# Nanobody design against a VRR-NUC domain protein

The target is a VRR-NUC domain-containing protein from Lactobacillales, and the sequence used here may be a single domain of it. The site spans two helices, one near each end of the chain, and the neighboring loops. The binder is a 121-residue nanobody (VHH). All structures and binding outcomes here are computed, not measured.

Target sequence: MQIENDIENYLIKKVELLGGLCMKFVSPGRRGVPDRIILIDGKTFFVELKRPGGVLRKDQLKMKEKFEKQGISVYVVETKQKADVLLTVIQQ

Starting nanobody: QVQLQESGGGLVQPGGSLRLSCAASGRIGSNYVMSWFRQAPGKEREFVAVARWSDGATFYADSVQGRFTVSRDDAKNTVYLQMNSLKPEDTAVYYCAIRRISGSLNSITYWGQGTQVTVSA

The predicted pose of the binder on its target:
Amino acid sequence: MQIENDIENYLIKKVELLGGLCMKFVSPGRRGVPDRIILIDGKTFFVELKRPGGVLRKDQLKMKEKFEKQGISVYVVETKQKADVLLTVIQQ
Amino acid sequence: QVQLQESGGGLVQPGGSLRLSCAASGRIGSNYVMSWFRQAPGKEREFVAVARWSDGATFYADSVQGRFTVSRDDAKNTVYLQMNSLKPEDTAVYYCAIRRISGSLNSITYWGQGTQVTVSA
């Protein structure tokens, strides 16, 4: 809980420093959608946040697979290290 | 348009320090971000540090937080990376990059040539 919020804030602040938007993503009536959407430099990224050791629920995993069938990745971020990997991808 | 030149790399013992410099030729506006990346042999490039030109705001990869510091000299169009408490895992080619912060698809990243940092006994 506290650790997940720390990772979320870490990611939001860095995306915004880079000039992007990191917003909550919701889809009313659908379960398991990613937690956040990142918009930066004409690119879009979806992020599922977990505390360390956390795993995707079955509805989240199914939704990630649905996104991937459409050619859209969902990044699972459960540590600051994983957030840094995403931040590297975003900057390239 | 913008050309970047890194300097300050070298061989250093574990626990040592180095300061890298990245000098920009050409105009740098307030709407730019300057970044340091590194790439070890056989590994993907990873960001190390970011500095926003407008206000000097910075952030660091978690792996270097507390050991590396980014600073800048606006008059010289130069950003610095002070690397302290160096570890063998920091061995890499370090690249400076600059990117315009844009609300459009026109963001272009300019890369330097890289400078080698080797941390070994």
């Amino acid at each position: 809980m506290q650790i997940e919020n720390d990772i979320e804030n870490y990611l939001i602040k860095k995306v915004e420093l880079l000039g992007g938007l990191c917003m909550k993503f919701v889809s009313p009536g659908r379960r398991g959608v990613p937690d956040r959407i990142i918009l930066i430099d004409g690119k879009t990224f979806f992020v599922e946040l977990k505390r360390p050791g956390g795993v995707l629920r079955k509805d989240q995993l199914k939704m990630k697979e649905k996104f991937e069938k459409q050619g859209i990745s969902v990044y699972v971020v459960e540590t600051k290290q994983k957030a840094d990997v995403l931040l590297t991808v975003i900057q390239q | 348009q913008v050309q970047l030149q890194e300097s300050g790399g070298g061989l250093v013992q574990p626990g040592g320090s180095l300061r890298l410099s990245c000098a920009a030729s050409g105009r740098i506006g307030s709407n730019y971000v300057m970044s340091w990346f590194r790439q070890a042999p056989g590994k993907e490039r990873e960001f190390v540090a970011v500095a926003r030109w407008s206000d000097g705001a910075t952030f660091y990869a978690d792996s270097v937080q507390g050991r590396f510091t980014v600073s800048r000299d606006d008059a010289k169009n130069t950003v610095y990376l002070q690397m302290n408490s160096l570890k063998p895992e920091d061995t890499a080619v370090y690249y400076c990059a600059i990117r315009r912060i844009s609300g459009s698809l026109n963001s272009i990243t300019y890369w330097g040539q890289g400078t080698q940092v080797t941390v070994s006994a």

Residues are numbered sequentially along each chain, not by an antibody scheme. Target residues are marked as such, and all others belong to the nanobody.

In the starting model, CDR2 lies on the helix carrying the target's Lys14, Leu17 and Leu18, while CDR3 reaches the loop at target Asp41 and Gly42. Ser35 and several framework residues meet the other helix, from target Lys80 to Gln91. Each mutant is built from the best design so far and compared with it.

## 1. Positions 99 and 101

This mutant changes arginine 99 to proline and isoleucine 101 to threonine, both in CDR3. Arg99 forms a salt bridge with target Asp41 and a hydrogen bond to the backbone of target Leu18. Ile101 grazes target Leu17, Leu18 and Gly19.

The pair is expected to hurt binding greatly and is dropped. No reliable complex emerges. Proline can make neither of arginine's bonds, a plausible cause, though the threonine may contribute.

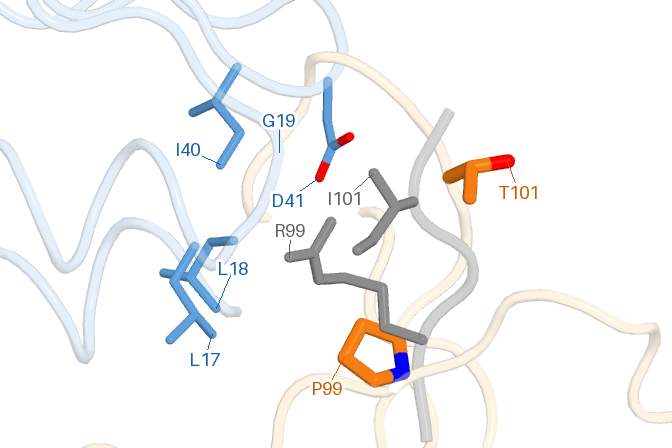
Arginine 99 to proline and isoleucine 101 to threonine, overlaid on the earlier pose near target Leu18 and Asp41, with old side chains gray, new ones orange and target residues blue. Throughout, dashed lines are the polar contacts of just the one model drawn; the text follows the consensus of the predictions, so the two can differ.

## 2. Position 109

The replacement is threonine 109 to isoleucine, at a CDR3 position that only brushes target Gln91.

It is expected to help, and the mutant becomes the best design so far. Ile109 itself still makes little contact. Elsewhere, Phe37 gains packing against target Thr88, and Arg52 a hydrogen bond to the backbone of target Leu17, so the benefit may be indirect.

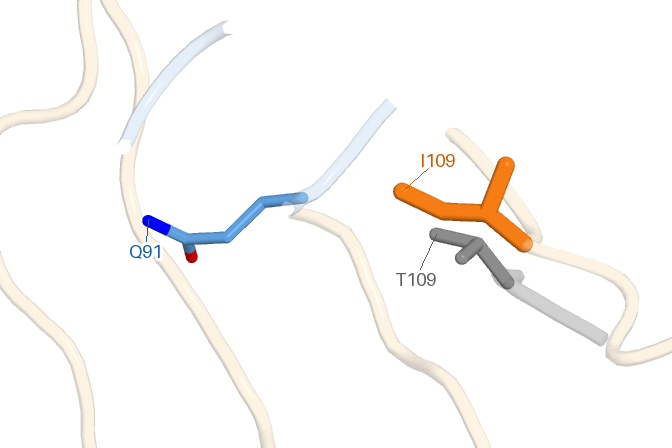
Threonine 109 to isoleucine, beside target Gln91.

## 3. Position 50

In CDR2, where the side chain rests on target Leu18, the change is valine 50 to threonine.

This is expected to hurt badly, so valine stays. The nanobody can no longer be placed with confidence. Threonine has nearly valine's shape but trades a methyl for a hydroxyl, which is probably costly to bury against leucine.

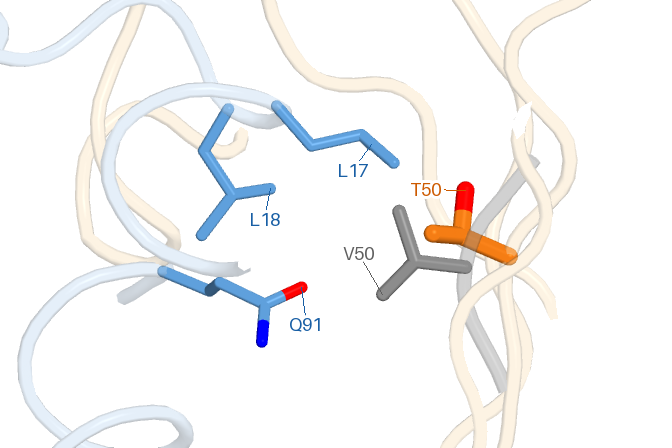
Valine 50 to threonine, overlaid on the earlier pose by target Leu17, Leu18 and Gln91.

## 4. Positions 100 and 103

Two CDR3 replacements come together: arginine 100 to glycine and glycine 103 to serine. Arg100 skims target Asp41, and Gly103 has no consistent partner.

They are expected to hurt severely and are discarded. The model finds no dependable binding arrangement. Such sparse contacts do not explain the loss, although moving a glycine could alter the loop's shape.

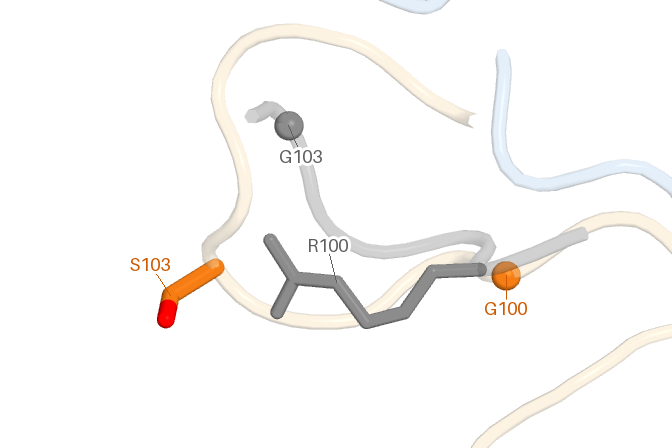
Arginine 100 to glycine and glycine 103 to serine, with no target residue near enough to show.

## 5. Positions 59 and 109

This mutant combines phenylalanine 59 to aspartate with isoleucine 109 to tyrosine. Phe59, in CDR2, lies against target Lys14, Leu17 and Leu18, while Ile109 is at the edge of target Gln91.

The combination is expected to help greatly, and both replacements carry forward. Asp59 forms a salt bridge with target Lys14. Tyr109 hydrogen-bonds to target Asp41 and Lys43 and presses against Asp41 and Gln91. Framework residues Glu44, Arg45 and Glu46 gain contacts with target Val85, Thr88 and Gln81, respectively, while Ala57 loses a contact and Asp62 a hydrogen bond. The new polar pairings probably outweigh the lost leucine packing, but the credit cannot be divided.

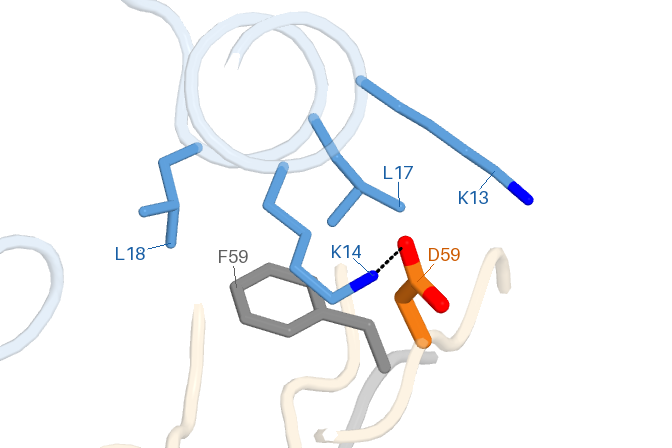
Phenylalanine 59 to aspartate, near target Lys13, Lys14, Leu17 and Leu18.

## 6. Position 105

Here the replacement is leucine 105 to isoleucine, at a CDR3 position lying against target Gly42.

Predicted binding is essentially unchanged, and leucine is retained. Ile105 makes the same contact, suggesting that either branching pattern fits this surface.

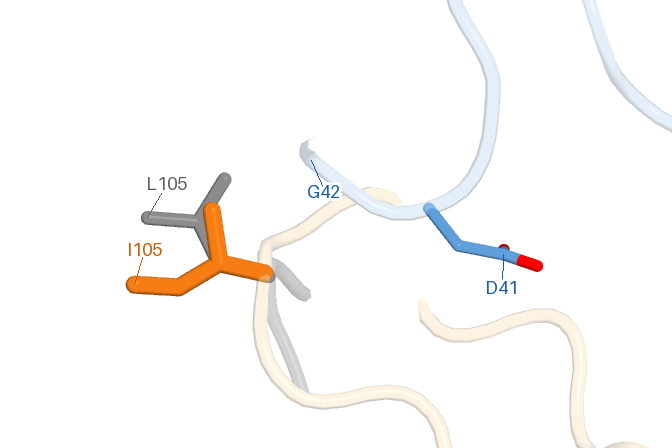
Leucine 105 to isoleucine, next to target Asp41 and Gly42.

## 7. Positions 52 and 109

The changes are arginine 52 to phenylalanine and tyrosine 109 to leucine. Arg52, in CDR2, lies on target Leu17 and hydrogen-bonds to its backbone. Tyr109 bonds to target Asp41 and Lys43.

Together they are expected to hurt greatly, and neither is kept. No credible complex is predicted. Both new side chains lack hydrogen-bonding groups, so either could be responsible.

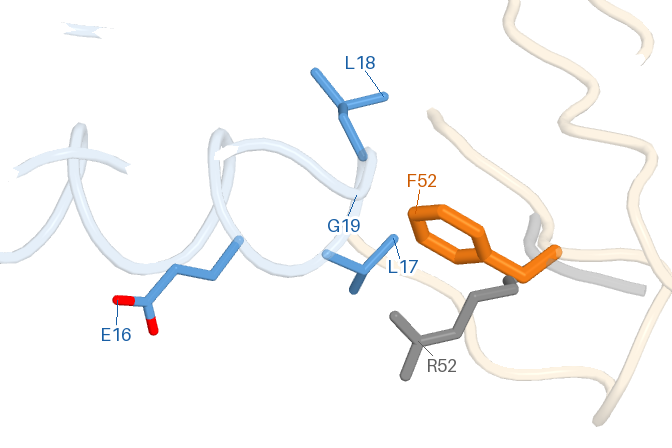
Arginine 52 to phenylalanine, overlaid on the earlier pose along target Glu16 to Gly19.

## 8. Position 104

This mutant changes serine 104 to aspartate in CDR3, where the serine just reaches target Asp41.

It is expected to make little difference, and serine stays. Asp104 has no persistent target contact, so its charge probably sits too far out to matter.

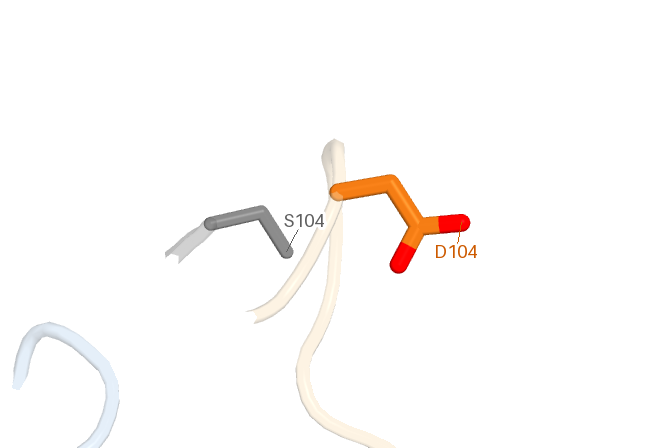
Serine 104 to aspartate, with no target residue within drawing range.

## 9. Positions 50 and 107

Valine 50 to isoleucine is paired with serine 107 to lysine. Val50 now touches both target Leu17 and Leu18. Ser107, in CDR3, sits against target Asp41 and hydrogen-bonds to it.

The mutant is expected to hurt binding considerably and is set aside. Ile50 keeps both leucine contacts, but Lys107 only grazes target Asp41, Lys43 and Gln92, forming no salt bridge. Asp59 gains one with target Lys13, while Glu46 loses its hold on target Gln81 and Asp84. Either larger side chain may disturb the fit.

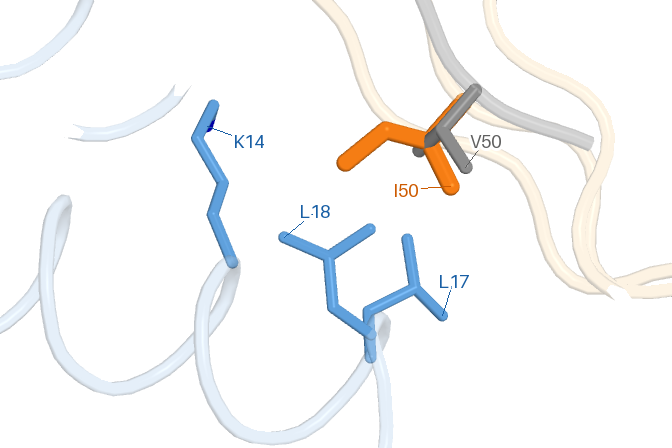
Valine 50 to isoleucine, facing target Lys14, Leu17 and Leu18.

## 10. Position 52

The replacement is arginine 52 to alanine, at the residue that lies along target Leu17 and bonds to its backbone.

A large loss of binding is expected, and arginine remains. The complex cannot be modelled with confidence. Arginine probably supplies both packing and a hydrogen bond near the helix end, where backbone carbonyls are often free. Its loss could also account for mutant 7.

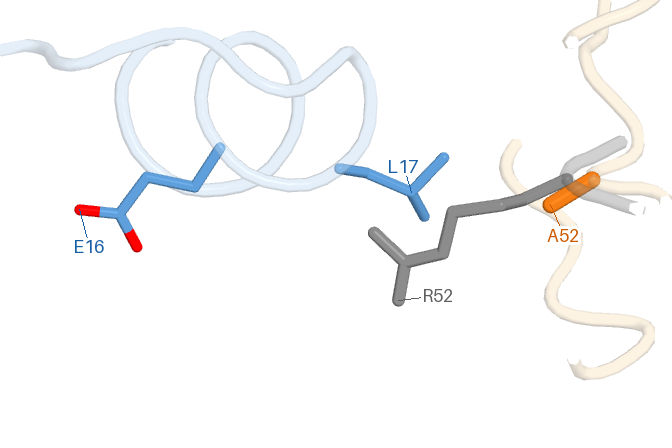
Arginine 52 to alanine, overlaid on the earlier pose beside target Glu16 and Leu17.

## 11. Positions 99 and 109

This mutant carries arginine 99 to asparagine and tyrosine 109 to phenylalanine. Arg99 links target Asp41 with the Leu18 backbone, and Tyr109 bonds to target Asp41 and Lys43.

These are expected to hurt greatly and are not adopted. Asn99 hydrogen-bonds to target Asp41 but loses the salt bridge and backbone bond. Phe109 touches only target Gln91, and Arg52 no longer packs against target Leu17. The thinner polar network is a likely cause, though neither replacement is isolated.

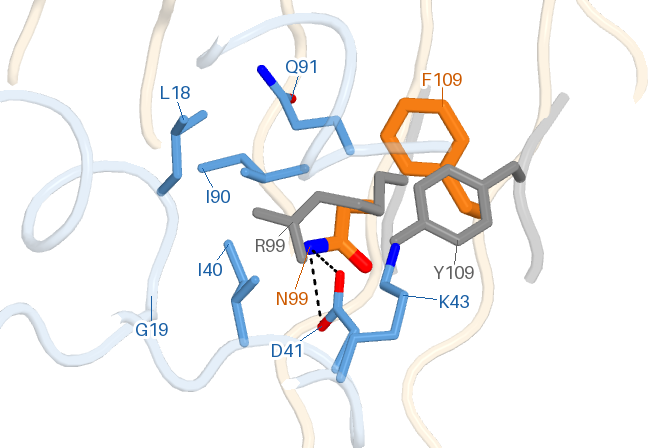
Arginine 99 to asparagine and tyrosine 109 to phenylalanine, among target Leu18, Asp41, Lys43 and Gln91.

## 12. Position 99

The single change is arginine 99 to tyrosine, again at the link between target Asp41 and Leu18.

It is expected to hurt severely, so Arg99 stays. No trustworthy pose results. Together with the proline and asparagine mutants, this suggests that the position needs both reach and positive charge.

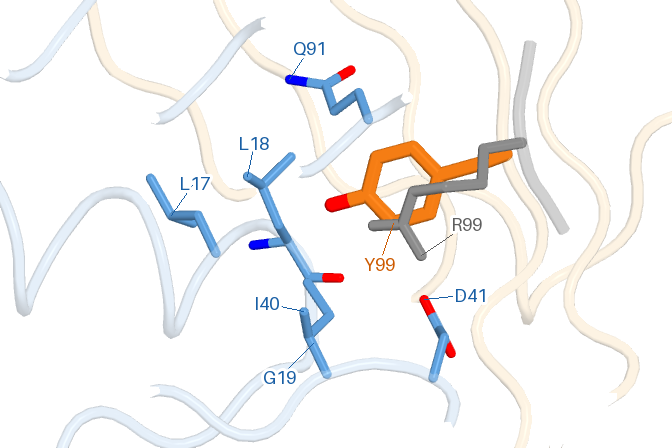
Arginine 99 to tyrosine, near target Leu18, Gly19, Asp41 and Gln91.

## 13. Positions 59 and 105

The replacements are aspartate 59 to arginine and leucine 105 to histidine. Asp59 pairs with target Lys14, and Leu105 covers target Gly42.

The pair is expected to hurt badly and is dropped. The model cannot settle on a complex. Arginine would put positive charge beside target Lys13 and Lys14, making repulsion plausible, but the histidine is not ruled out.

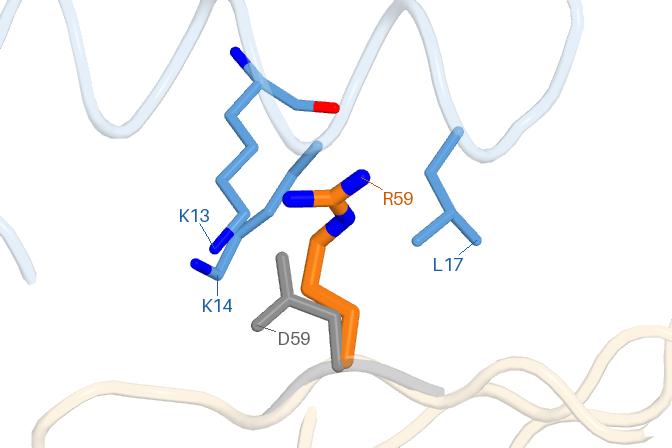
Aspartate 59 to arginine, overlaid on the earlier pose by target Lys13, Lys14 and Leu17.

## 14. Positions 59 and 109

Aspartate 59 to asparagine accompanies tyrosine 109 to glycine. The aspartate has its salt bridge to target Lys14, and the tyrosine contacts target Asp41, Lys43 and Gln91.

This mutant is expected to hurt greatly, and the best design so far stands. Asn59 touches target Lys14 and Leu17, with a hydrogen bond replacing the salt bridge. Gly109 scarcely reaches target Gln91, and Arg52 loses its backbone bond. Both the lost charge and the lost bulk may matter.

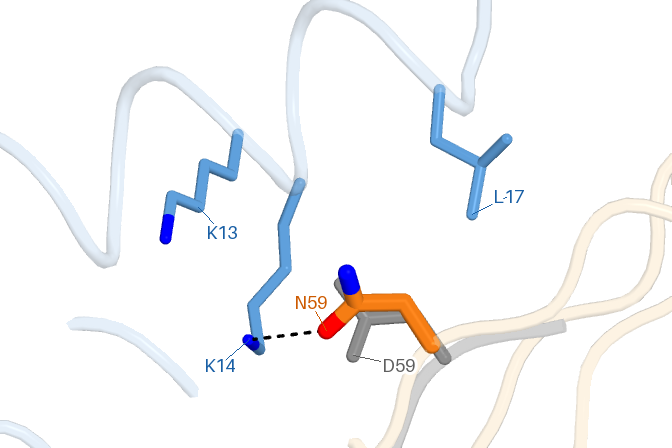
Aspartate 59 to asparagine, beside target Lys13, Lys14 and Leu17.

## 15. Positions 59 and 107

This mutant has aspartate 59 to glutamate and serine 107 to glycine. The original residues bond to target Lys14 and Asp41, respectively.

It is expected to hurt and is not kept. Glu59 forms salt bridges with both target Lys13 and Lys14, but Gly107 loses the hydrogen bond. Ile101 and Leu105 also lose packing against target Gly19 and Gly42. A looser CDR3 may outweigh the extra salt bridge.

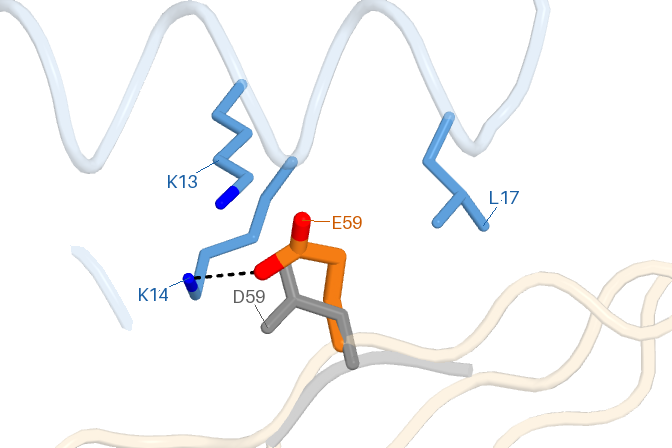
Aspartate 59 to glutamate, near target Lys13, Lys14 and Leu17.

## 16. Positions 59 and 105

Aspartate 59 to asparagine now comes with leucine 105 to valine. Asp59 pairs with target Lys14, while Leu105 rests on target Gly42.

The two are expected to hurt substantially, and both are discarded. Asn59 again offers target Lys14 a neutral hydrogen bond, the shorter Val105 only skims target Asp41 and Gly42, and Arg52 loses packing against target Leu17. Two poor results with asparagine point toward a need for the charge, though each includes another replacement.

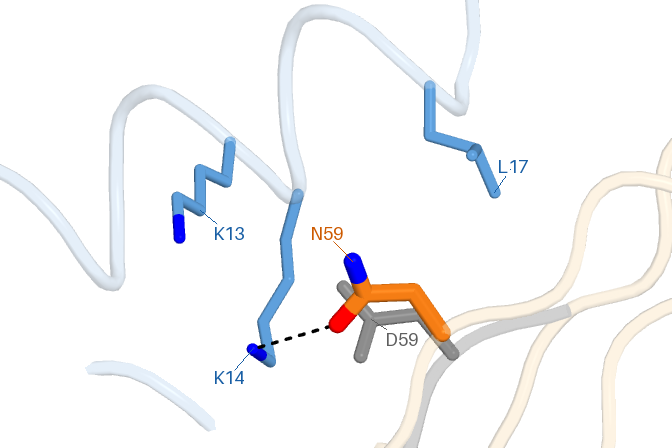
Aspartate 59 to asparagine, with target Lys13, Lys14 and Leu17 alongside.

## 17. Positions 50 and 104

The changes are valine 50 to isoleucine and serine 104 to arginine. Val50 sits on target Leu17 and Leu18, and Ser104 lightly touches target Asp41.

The combination is expected to hurt, so neither carries forward. Ile50 keeps its leucine contacts, Arg104 brushes target Asp41 and Gly42, and Asp59 gains a salt bridge with target Lys13. These contacts do not explain the decline. Ile50 also appears in mutant 9, so its extra bulk is a suspect.

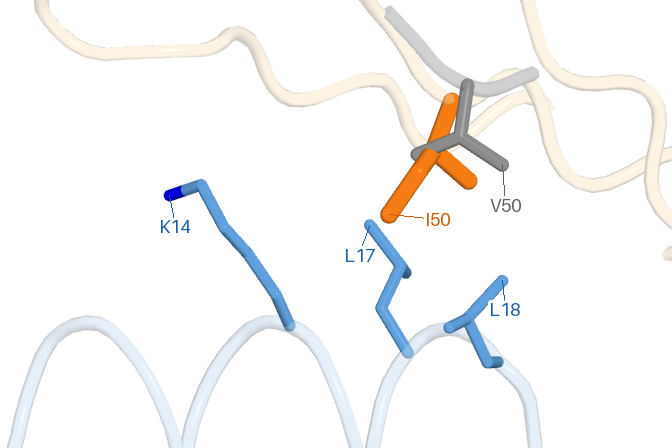
Valine 50 to isoleucine, against target Lys14, Leu17 and Leu18.

## 18. Positions 35 and 109

This mutant combines serine 35 to threonine with tyrosine 109 to isoleucine. Ser35, in CDR1, hydrogen-bonds to target Gln91. Tyr109 lies against that residue and bonds to target Asp41 and Lys43.

The pair is expected to help, and it becomes the best design so far. Thr35 keeps the hydrogen bond, and Ile109 packs against target Gln91 alone. Arg99 gains packing and a hydrogen bond with that glutamine, while Phe37 loses its packing there. A better fit around target Gln91 may explain the gain, although neither replacement can claim it alone. The tyrosine's hydrogen bonds appear dispensable in this setting.

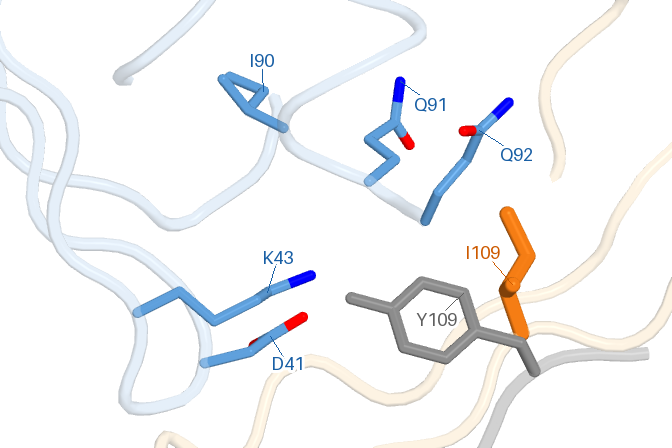
Tyrosine 109 to isoleucine, near target Asp41, Lys43 and Gln91.

## The resulting design

Mutant 18 is the best overall, with a confidently modelled interface and much stronger predicted binding than the starting nanobody. Its net replacements are serine 35 to threonine, phenylalanine 59 to aspartate and threonine 109 to isoleucine.

Final nanobody: QVQLQESGGGLVQPGGSLRLSCAASGRIGSNYVMTWFRQAPGKEREFVAVARWSDGATDYADSVQGRFTVSRDDAKNTVYLQMNSLKPEDTAVYYCAIRRISGSLNSIIYWGQGTQVTVSA

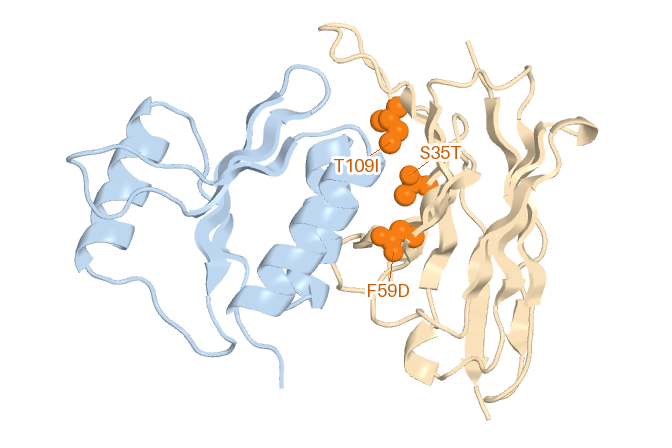
The whole final complex, with the target pale blue, the nanobody pale orange and side chains that differ from the start as orange spheres.

## What this target wants from a binder

The predictions favor arginines at 52 and 99 and a valine at 50, the positions where single replacements are most damaging. Arg99 connects target Asp41, Gln91 and the Leu18 backbone. Arg52 holds target Leu17, and Val50 gives the two target leucines a small nonpolar partner.

They also favor aspartate at 59, opposite target Lys14, and threonine at 35 with isoleucine at 109 around target Gln91. The evidence for 35 and 59 comes only from paired replacements. Framework residues Phe37, Glu44 to Phe47 and Asp62 cover the target helix from Lys80 to Thr88, but are untested.

At the margins, aspartate at 104 and isoleucine at 105 are tolerated without predicted gain. The changes to avoid are removing either key arginine and putting a polar group at 50. With less certainty, the predictions also disfavor enlarging 50, neutralizing or reversing the charge at 59, replacing Ser107, and changing Arg100 and Gly103 together. An added salt bridge does not by itself mean better predicted binding.